# A minibinder against the helical face of an HMA domain

A tryptophan sits on the helical face of this target, an HMA domain-containing protein from Actinomycetes, flanked by aliphatic side chains and bordered by charged ones. Nothing here was tested at the bench: the structures and all changes in binding are computed.

Target sequence: MGQIVTVQVEGMDCAACGRRLQKVLGRLDGVGAVEADHATGAVRVRFDAGRVDAEALAQLAAEWVEQAGFTVTGTDIGGKEVRS

Starting binder, 71 residues: SNLEEERERKIVAMVLPELRKALEKASRKGYERIKKRLEKMIEYVKRDGEKNPEVVKEAIRFLLFVYEILD

Predicted starting complex, target first:
Amino acid sequence: MGQIVTVQVEGMDCAACGRRLQKVLGRLDGVGAVEADHATGAVRVRFDAGRVDAEALAQLAAEWVEQAGFTVTGTDIGGKEVRS
Amino acid sequence: SNLEEERERKIVAMVLPELRKALEKASRKGYERIKKRLEKMIEYVKRDGEKNPEVVKEAIRFLLFVYEILD
């Protein structure tokens, strides 16, 4: 299990969009830091793998981004790639 | 499958606390209409969230809307 989920996002074109995603994802229990980089489209979610299932978090984060009005083009669980 | 059901259960377990935190804030601020909607959403997620992924999607969309109002 990795310590970071990266959500690749299309349509996050400004710093304010990134800050919104950081704010909403950062509220989740077990999530520590969220870094949204609107230049690359990467949203990096740091989490406690002992408290939160990485695959469930990746799916939830992607859905959160989609419902916020952006398009998810990929997810990656840090240290390992998990397809499911 | 068993793994998909377990993952959906874990997702519901992550969403319910967010709904409850929003409910507490709406209650403190006296936003009665939002409070009632959050109460209904919590019951909806508890009842159907593990069985129907669209329920969780609706809950997340509603939370995002509510955050804009409560913040």
């Amino acid at each position: 299990m990795g310590q970071i989920v990266t959500v690749q996002v299309e349509g996050m074109d400004c710093a304010a969009c990134g800050r919104r995603l950081q704010k909403v994802l950062g509220r989740l229990d077990g999530v520590g830091a969220v870094e949204a980089d609107h230049a690359t489209g990467a949203v990096r979610v740091r989490f406690d793998a002992g408290r939160v299932d990485a695959e469930a978090l990746a799916q939830l984060a992607a859905e959160w981004v989609e419902q916020a009005g952006f398009t998810v083009t990929g997810t990656d669980i840090g240290g390992k790639e998990v397809r499911s | 499958s068993n793994l998909e059901e377990e993952r959906e259960r874990k997702i519901v377990a992550m969403v319910l606390p967010e709904l409850r935190k929003a409910l507490e804030k709406a209650s403190r601020k006296g936003y009665e209409r939002i409070k009632k909607r959050l109460e209904k959403m919590i019951e909806y997620v508890k009842r159907d969230g593990e069985k129907n992924p669209e329920v969780v999607k609706e809950a997340i969309r509603f939370l995002l809307f509510v955050y804009e109002i409560l913040d």

The binder's first helix crosses target A56 and L60 and reaches the loop at target L28 and D29. Its third helix lies against the tryptophan, target W64. Mutations always refer to the binder, and each variant is compared with the baseline, the best design so far.

## The outer surface and the target's loop

E50R/F65E is predicted to be neutral. Neither position makes steady contact with the target before or after, which may explain why such drastic changes in chemistry go unnoticed. The baseline stays.

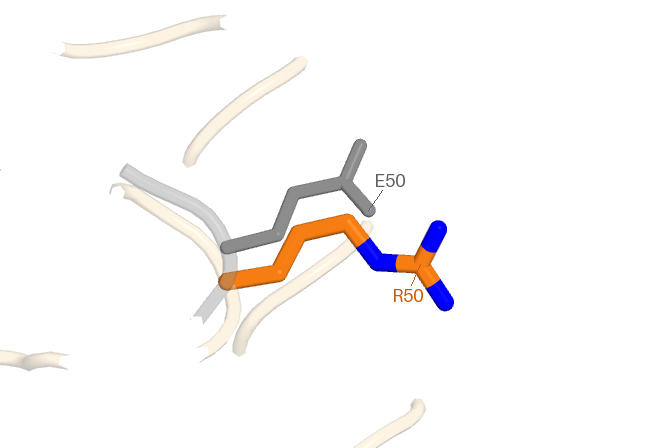
E50R, with no target residue near enough to draw; in the close-ups, old side chains are gray, new ones orange and target residues blue. Only one of the repeated predictions is pictured each time, with dashes for its possible hydrogen bonds; the text follows the consensus of the predictions, so the two can differ.

E8Q/E18Q/L64I comes out ahead in the prediction and becomes the baseline. Binder Q18 removes a negative charge near target D29 and hydrogen-bonds to the backbone of target R27, while binder K21 loses its bond to that backbone. Binder I64 keeps packing on target W64, Q67 and A68 but leaves V24. Position 8 only grazes target Q59 in either form. The gain cannot be assigned to one mutation.

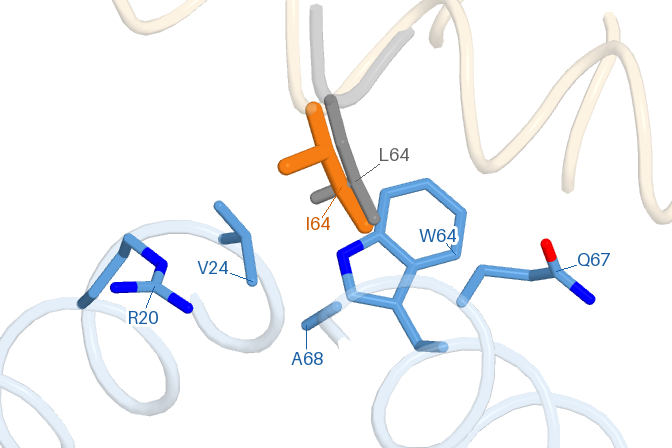
L64I with target R20, V24, W64, Q67 and A68.

With N2P/Q18E, predicted binding is essentially unchanged, and neither mutation is kept. Binder position 2 has no steady contact. The glutamate again lies near target D29, and the hydrogen bond to the target R27 backbone passes back to binder K21. This exchange suggests that glutamine at 18 was not the main source of the previous gain.

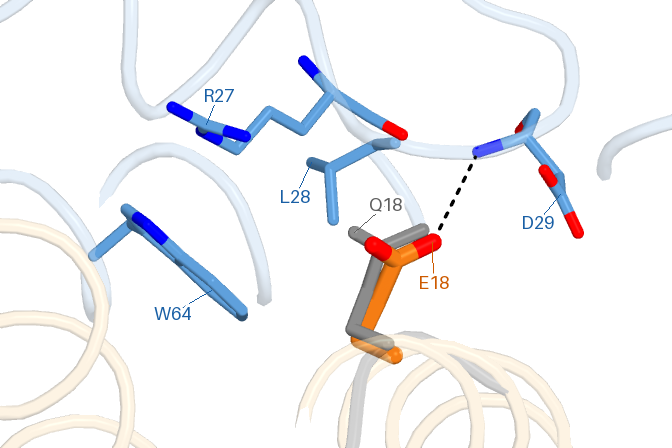
Q18E with target R27, L28, D29 and W64.

## Along the first and third helices

K10L/I60V finishes level with the baseline in the prediction and is set aside. Binder L10 still packs on target D53 and A56 but cannot form lysine's salt bridge to D53. The shorter V60 loses target L60 while retaining E63, W64 and Q67. Either both losses are cheap or the mutations offset each other.

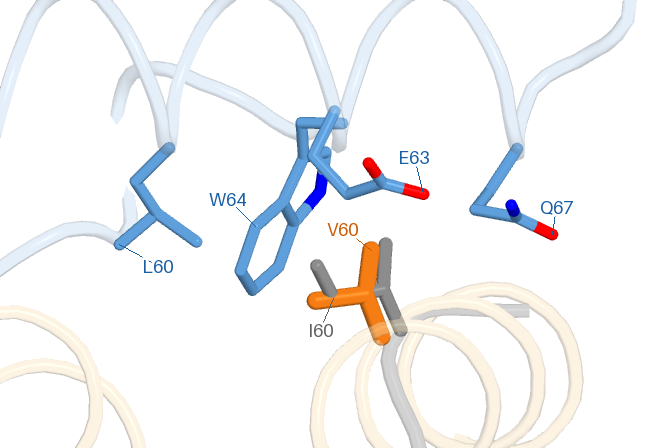
I60V with target L60, E63, W64 and Q67.

V15T/Q18E/Y67N is a far poorer predicted binder. In the baseline, binder V15 rests on target L60, while binder Q18 and Y67 both contact target R27. The variant adds polarity at 15, restores a charge at 18 and removes the ring at 67. The model cannot place it reliably, so no particular contact can be blamed.

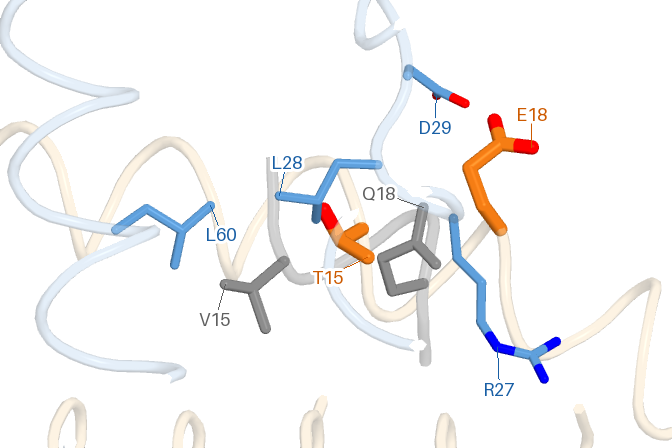
Q18E and V15T, laid onto the earlier pose, with target R27, L28, D29 and L60.

K10R/K21R is predicted to bind more weakly, although both charges are conserved. Binder R21 keeps the salt bridge to target D29, but R10 loses both the bridge to target D53 and the packing on A56. Since leucine also gave up that bridge without a net penalty, its loss alone is an unconvincing explanation. The bulkier guanidinium groups may fit less well.

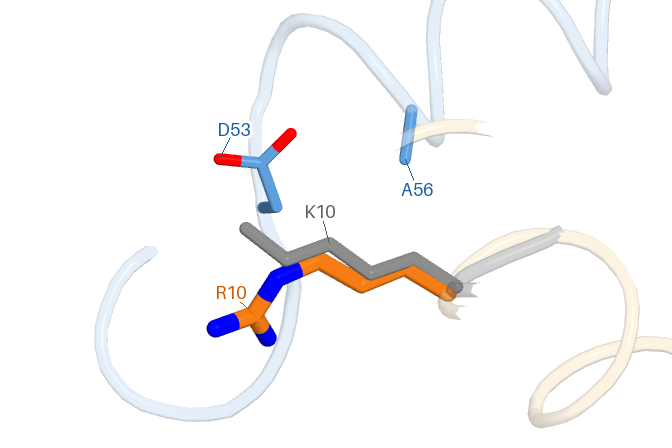
K10R with target D53 and A56.

L63V/I64V comes out behind in the prediction. Both valines still touch target W64, but binder V64 no longer reaches target Q67, and binder R7 loses its hydrogen bond to target Q59. Smaller side chains probably cover the tryptophan less fully, and valine is also a weaker helix former than leucine.

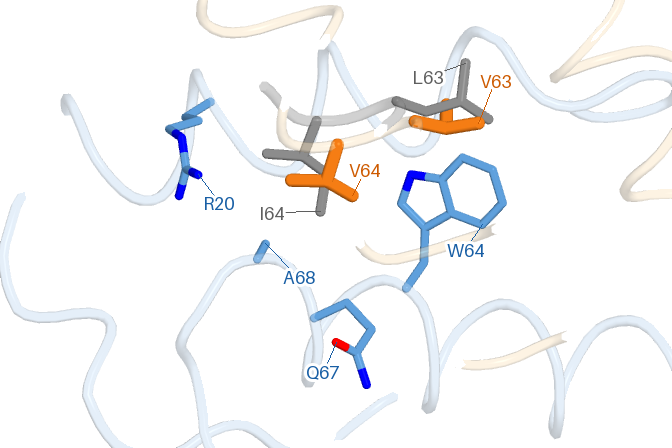
I64V and L63V with target R20, W64, Q67 and A68.

P17T/I60V is predicted to be beneficial, and both mutations enter the baseline. Binder V60 again gives up target L60, and position 17 only brushes target D29 before and after. Binder R7 and Q18 also shed some packing, so the contacts do not explain the gain. Replacing a proline inside the first helix restores a backbone hydrogen-bond donor and may steady that helix.

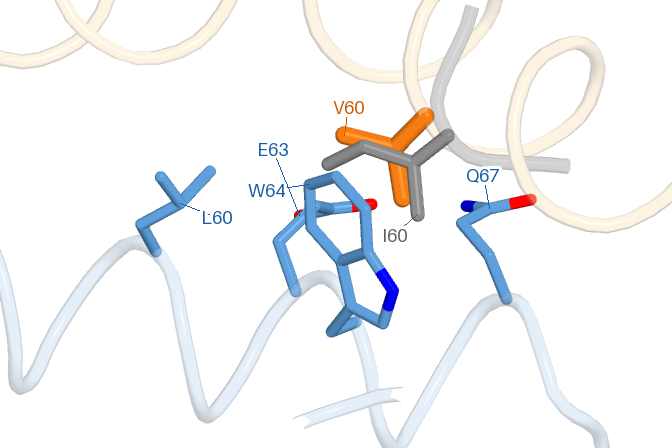
I60V with target L60, E63, W64 and Q67.

## The charged rim and the central packing

K57L/D71N is predicted to be strongly deleterious. Binder L57 still lies against target E63 but offers that acid no positive charge, and binder V60 loses contact with it. At the binder's C-terminus, N71 barely reaches target R27, with which aspartate formed a salt bridge. Both mutations remove charge complementarity, a plausible cause of the drop.

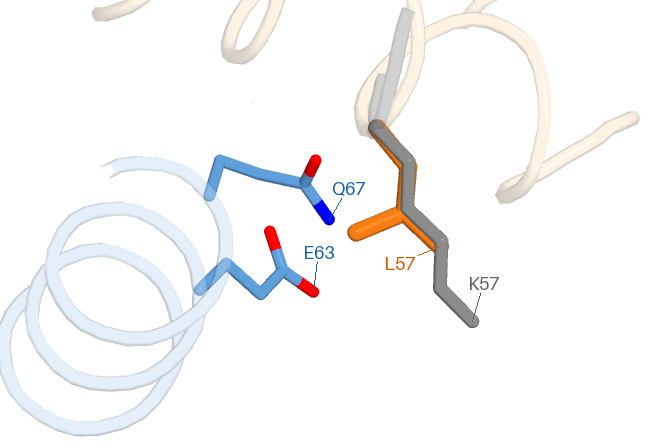
K57L with target E63 and Q67.

Q8I/V60I/L63P falls far behind in the prediction, with no dependable bound structure. Binder position 8 was only peripheral to target Q59, and isoleucine at 60 served in earlier baselines. Suspicion therefore falls on the proline, which replaces a leucine packed on target W64 and probably distorts the third helix.

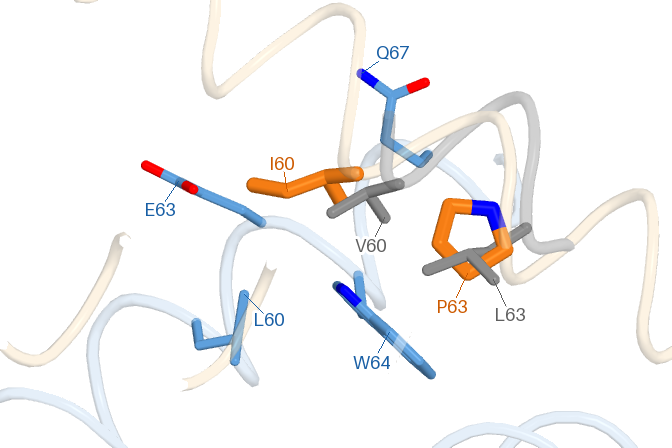
V60I and L63P with target L60, E63, W64 and Q67.

For R7K/I11E, predicted binding is much weaker, and the position of the binder is again uncertain. In the baseline, binder R7 packs on target E55 and A56, and binder I11 on target A56 and Q59. Lysine preserves the charge at 7, whereas glutamate at 11 would press a carboxylate against an alanine methyl group, likely the costlier change.

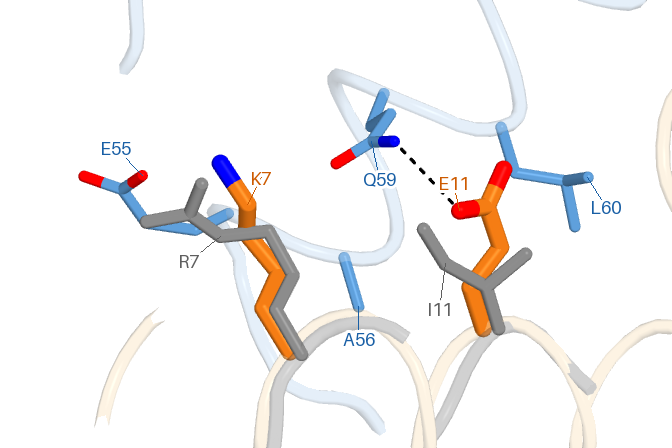
R7K and I11E, laid onto the earlier pose, with target E55, A56, Q59 and L60.

V15M/T17D/K57E is a poorer predicted binder. Binder M15 only skims target L60 and W64, where valine packed on L60. Binder D17 now lies near target D29, and binder E57 against target E63. Repulsion from this acidic rim is a reasonable inference, though the methionine may contribute.

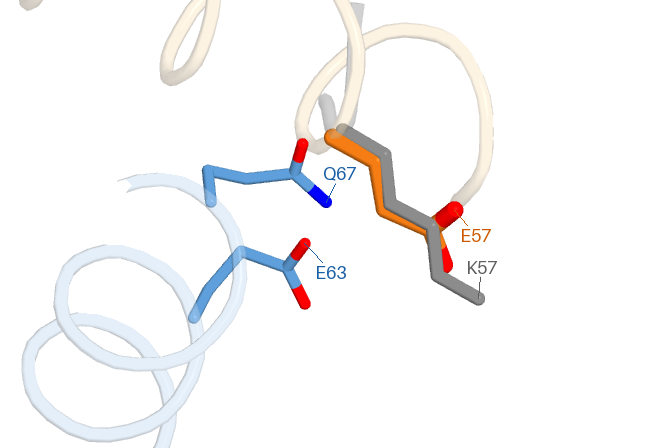
K57E with target E63 and Q67.

K10L/L63W is predicted to bind far more weakly. Binder L10 trades the salt bridge with target D53 for packing on A56, while binder W63 touches target R27 as well as W64. Because K10L appeared earlier in a neutral variant, the large indole is the likelier problem. It may crowd the interface despite its added contact.

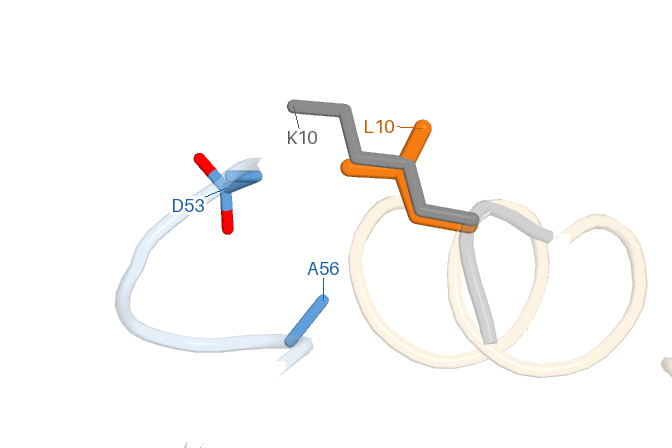
K10L with target D53 and A56.

## Around target R27

K25R/Y67N is a better predicted binder and takes over as the baseline. Binder N67 packs on target R27, as tyrosine did, and binder D71 gains a salt bridge to target K23. The smaller residue may let the C-terminus settle closer. Binder R25 approaches the like-charged target R27, where lysine had no steady contact, so its contacts suggest no benefit.

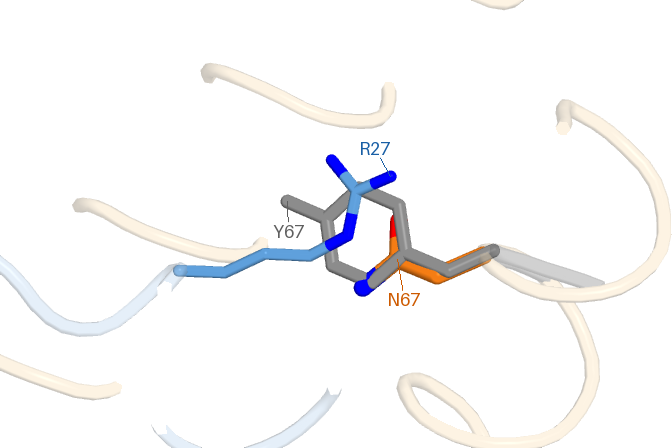
Y67N with target R27.

V15T/Q18E is predicted to bind more tightly and is carried forward. Binder T15 only grazes target L60. Binder E18 keeps packing on target L28 and W64 and moves its hydrogen bond from the backbone of target R27 to that of D29. Binder K21 bonds to the R27 backbone again, and binder K10 regains target A56.

These mutations and Y67N together made a far poorer predicted binder earlier. The background now also carries P17T, K25R and I60V, so their effect evidently depends on context.

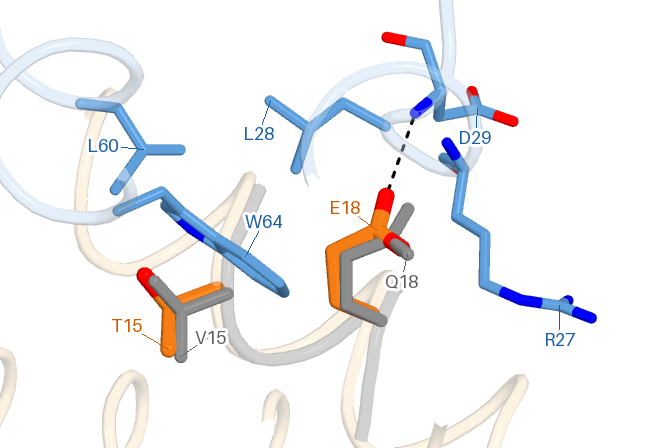
Q18E and V15T with target R27, L28, D29, L60 and W64.

K21E/R25N/I64L comes out far behind in the prediction and yields no trustworthy complex. Binder K21 had bonded to the target R27 backbone and paired with target D29, which glutamate would instead repel. That reversal is the likeliest cause, since N25 removes a charge near target R27 and leucine at 64 packed on target W64 in the starting design.

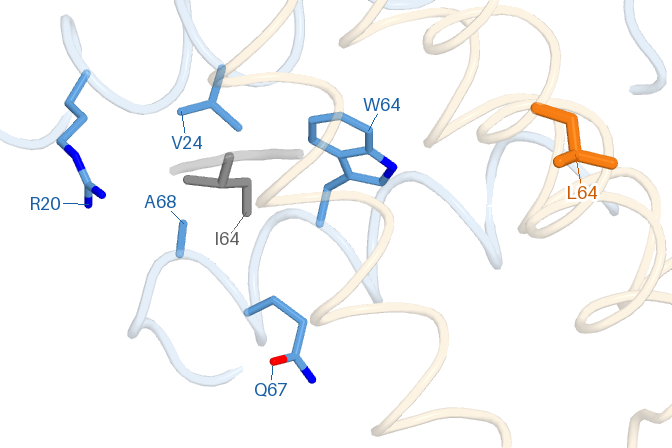
I64L, laid onto the earlier pose, with target R20, V24, W64, Q67 and A68.

K57Q/N67Y/D71E is predicted to be highly deleterious. Binder Q57 still touches target E63, but without a charge. Binder Y67 adds packing on target W64, while the longer E71 keeps the salt bridge to target K23 and loses the one to R27. Binder K21 also loses its bridge to target D29. The new packing apparently cannot make up for the weakened charge pairing.

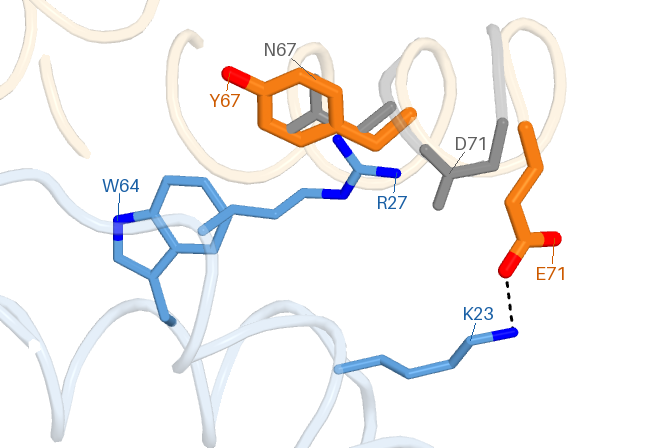
D71E and N67Y with target K23, R27 and W64.

## The whole interface

The best design is the baseline established by V15T/Q18E. It differs from the start by E8Q/V15T/P17T/K25R/I60V/L64I/Y67N, with position 18 back at glutamate. It is a far better predicted binder than the start, and its interface is modelled with confidence.

Final binder: SNLEEERQRKIVAMTLTELRKALERASRKGYERIKKRLEKMIEYVKRDGEKNPEVVKEAVRFLIFVNEILD

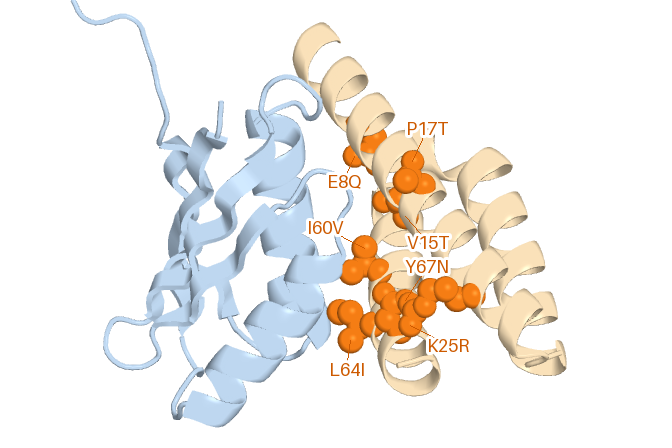
The final complex, with the target pale blue, the binder pale orange and side chains that differ from the start as orange spheres.

The predictions favor medium-sized aliphatic side chains at the center. Binder V60, L63 and I64 surround target W64, while binder I11 and M14 cover the patch around target A56, although M14 was never varied. Variants with proline or tryptophan at 63, valines at both 63 and 64, or glutamate at 11 all fare worse.

At the rim, the predictions favor complementary charges: binder K21 at target D29, binder K57 beside target E63, and the short D71 between target K23 and R27. Binder R7, K10 and E68 pair with target E55, D53 and R20, respectively, though the bridge from K10 appears dispensable. In the final background, threonines at 15 and 17 and asparagine at 67 suit the site, as does glutamate at 18, which finds a backbone partner.

Because the mutations came in groups, these preferences remain inferences. They argue against acids at binder 17, 21 and 57, against neutralizing or lengthening binder D71, and against prolines within the contact helices.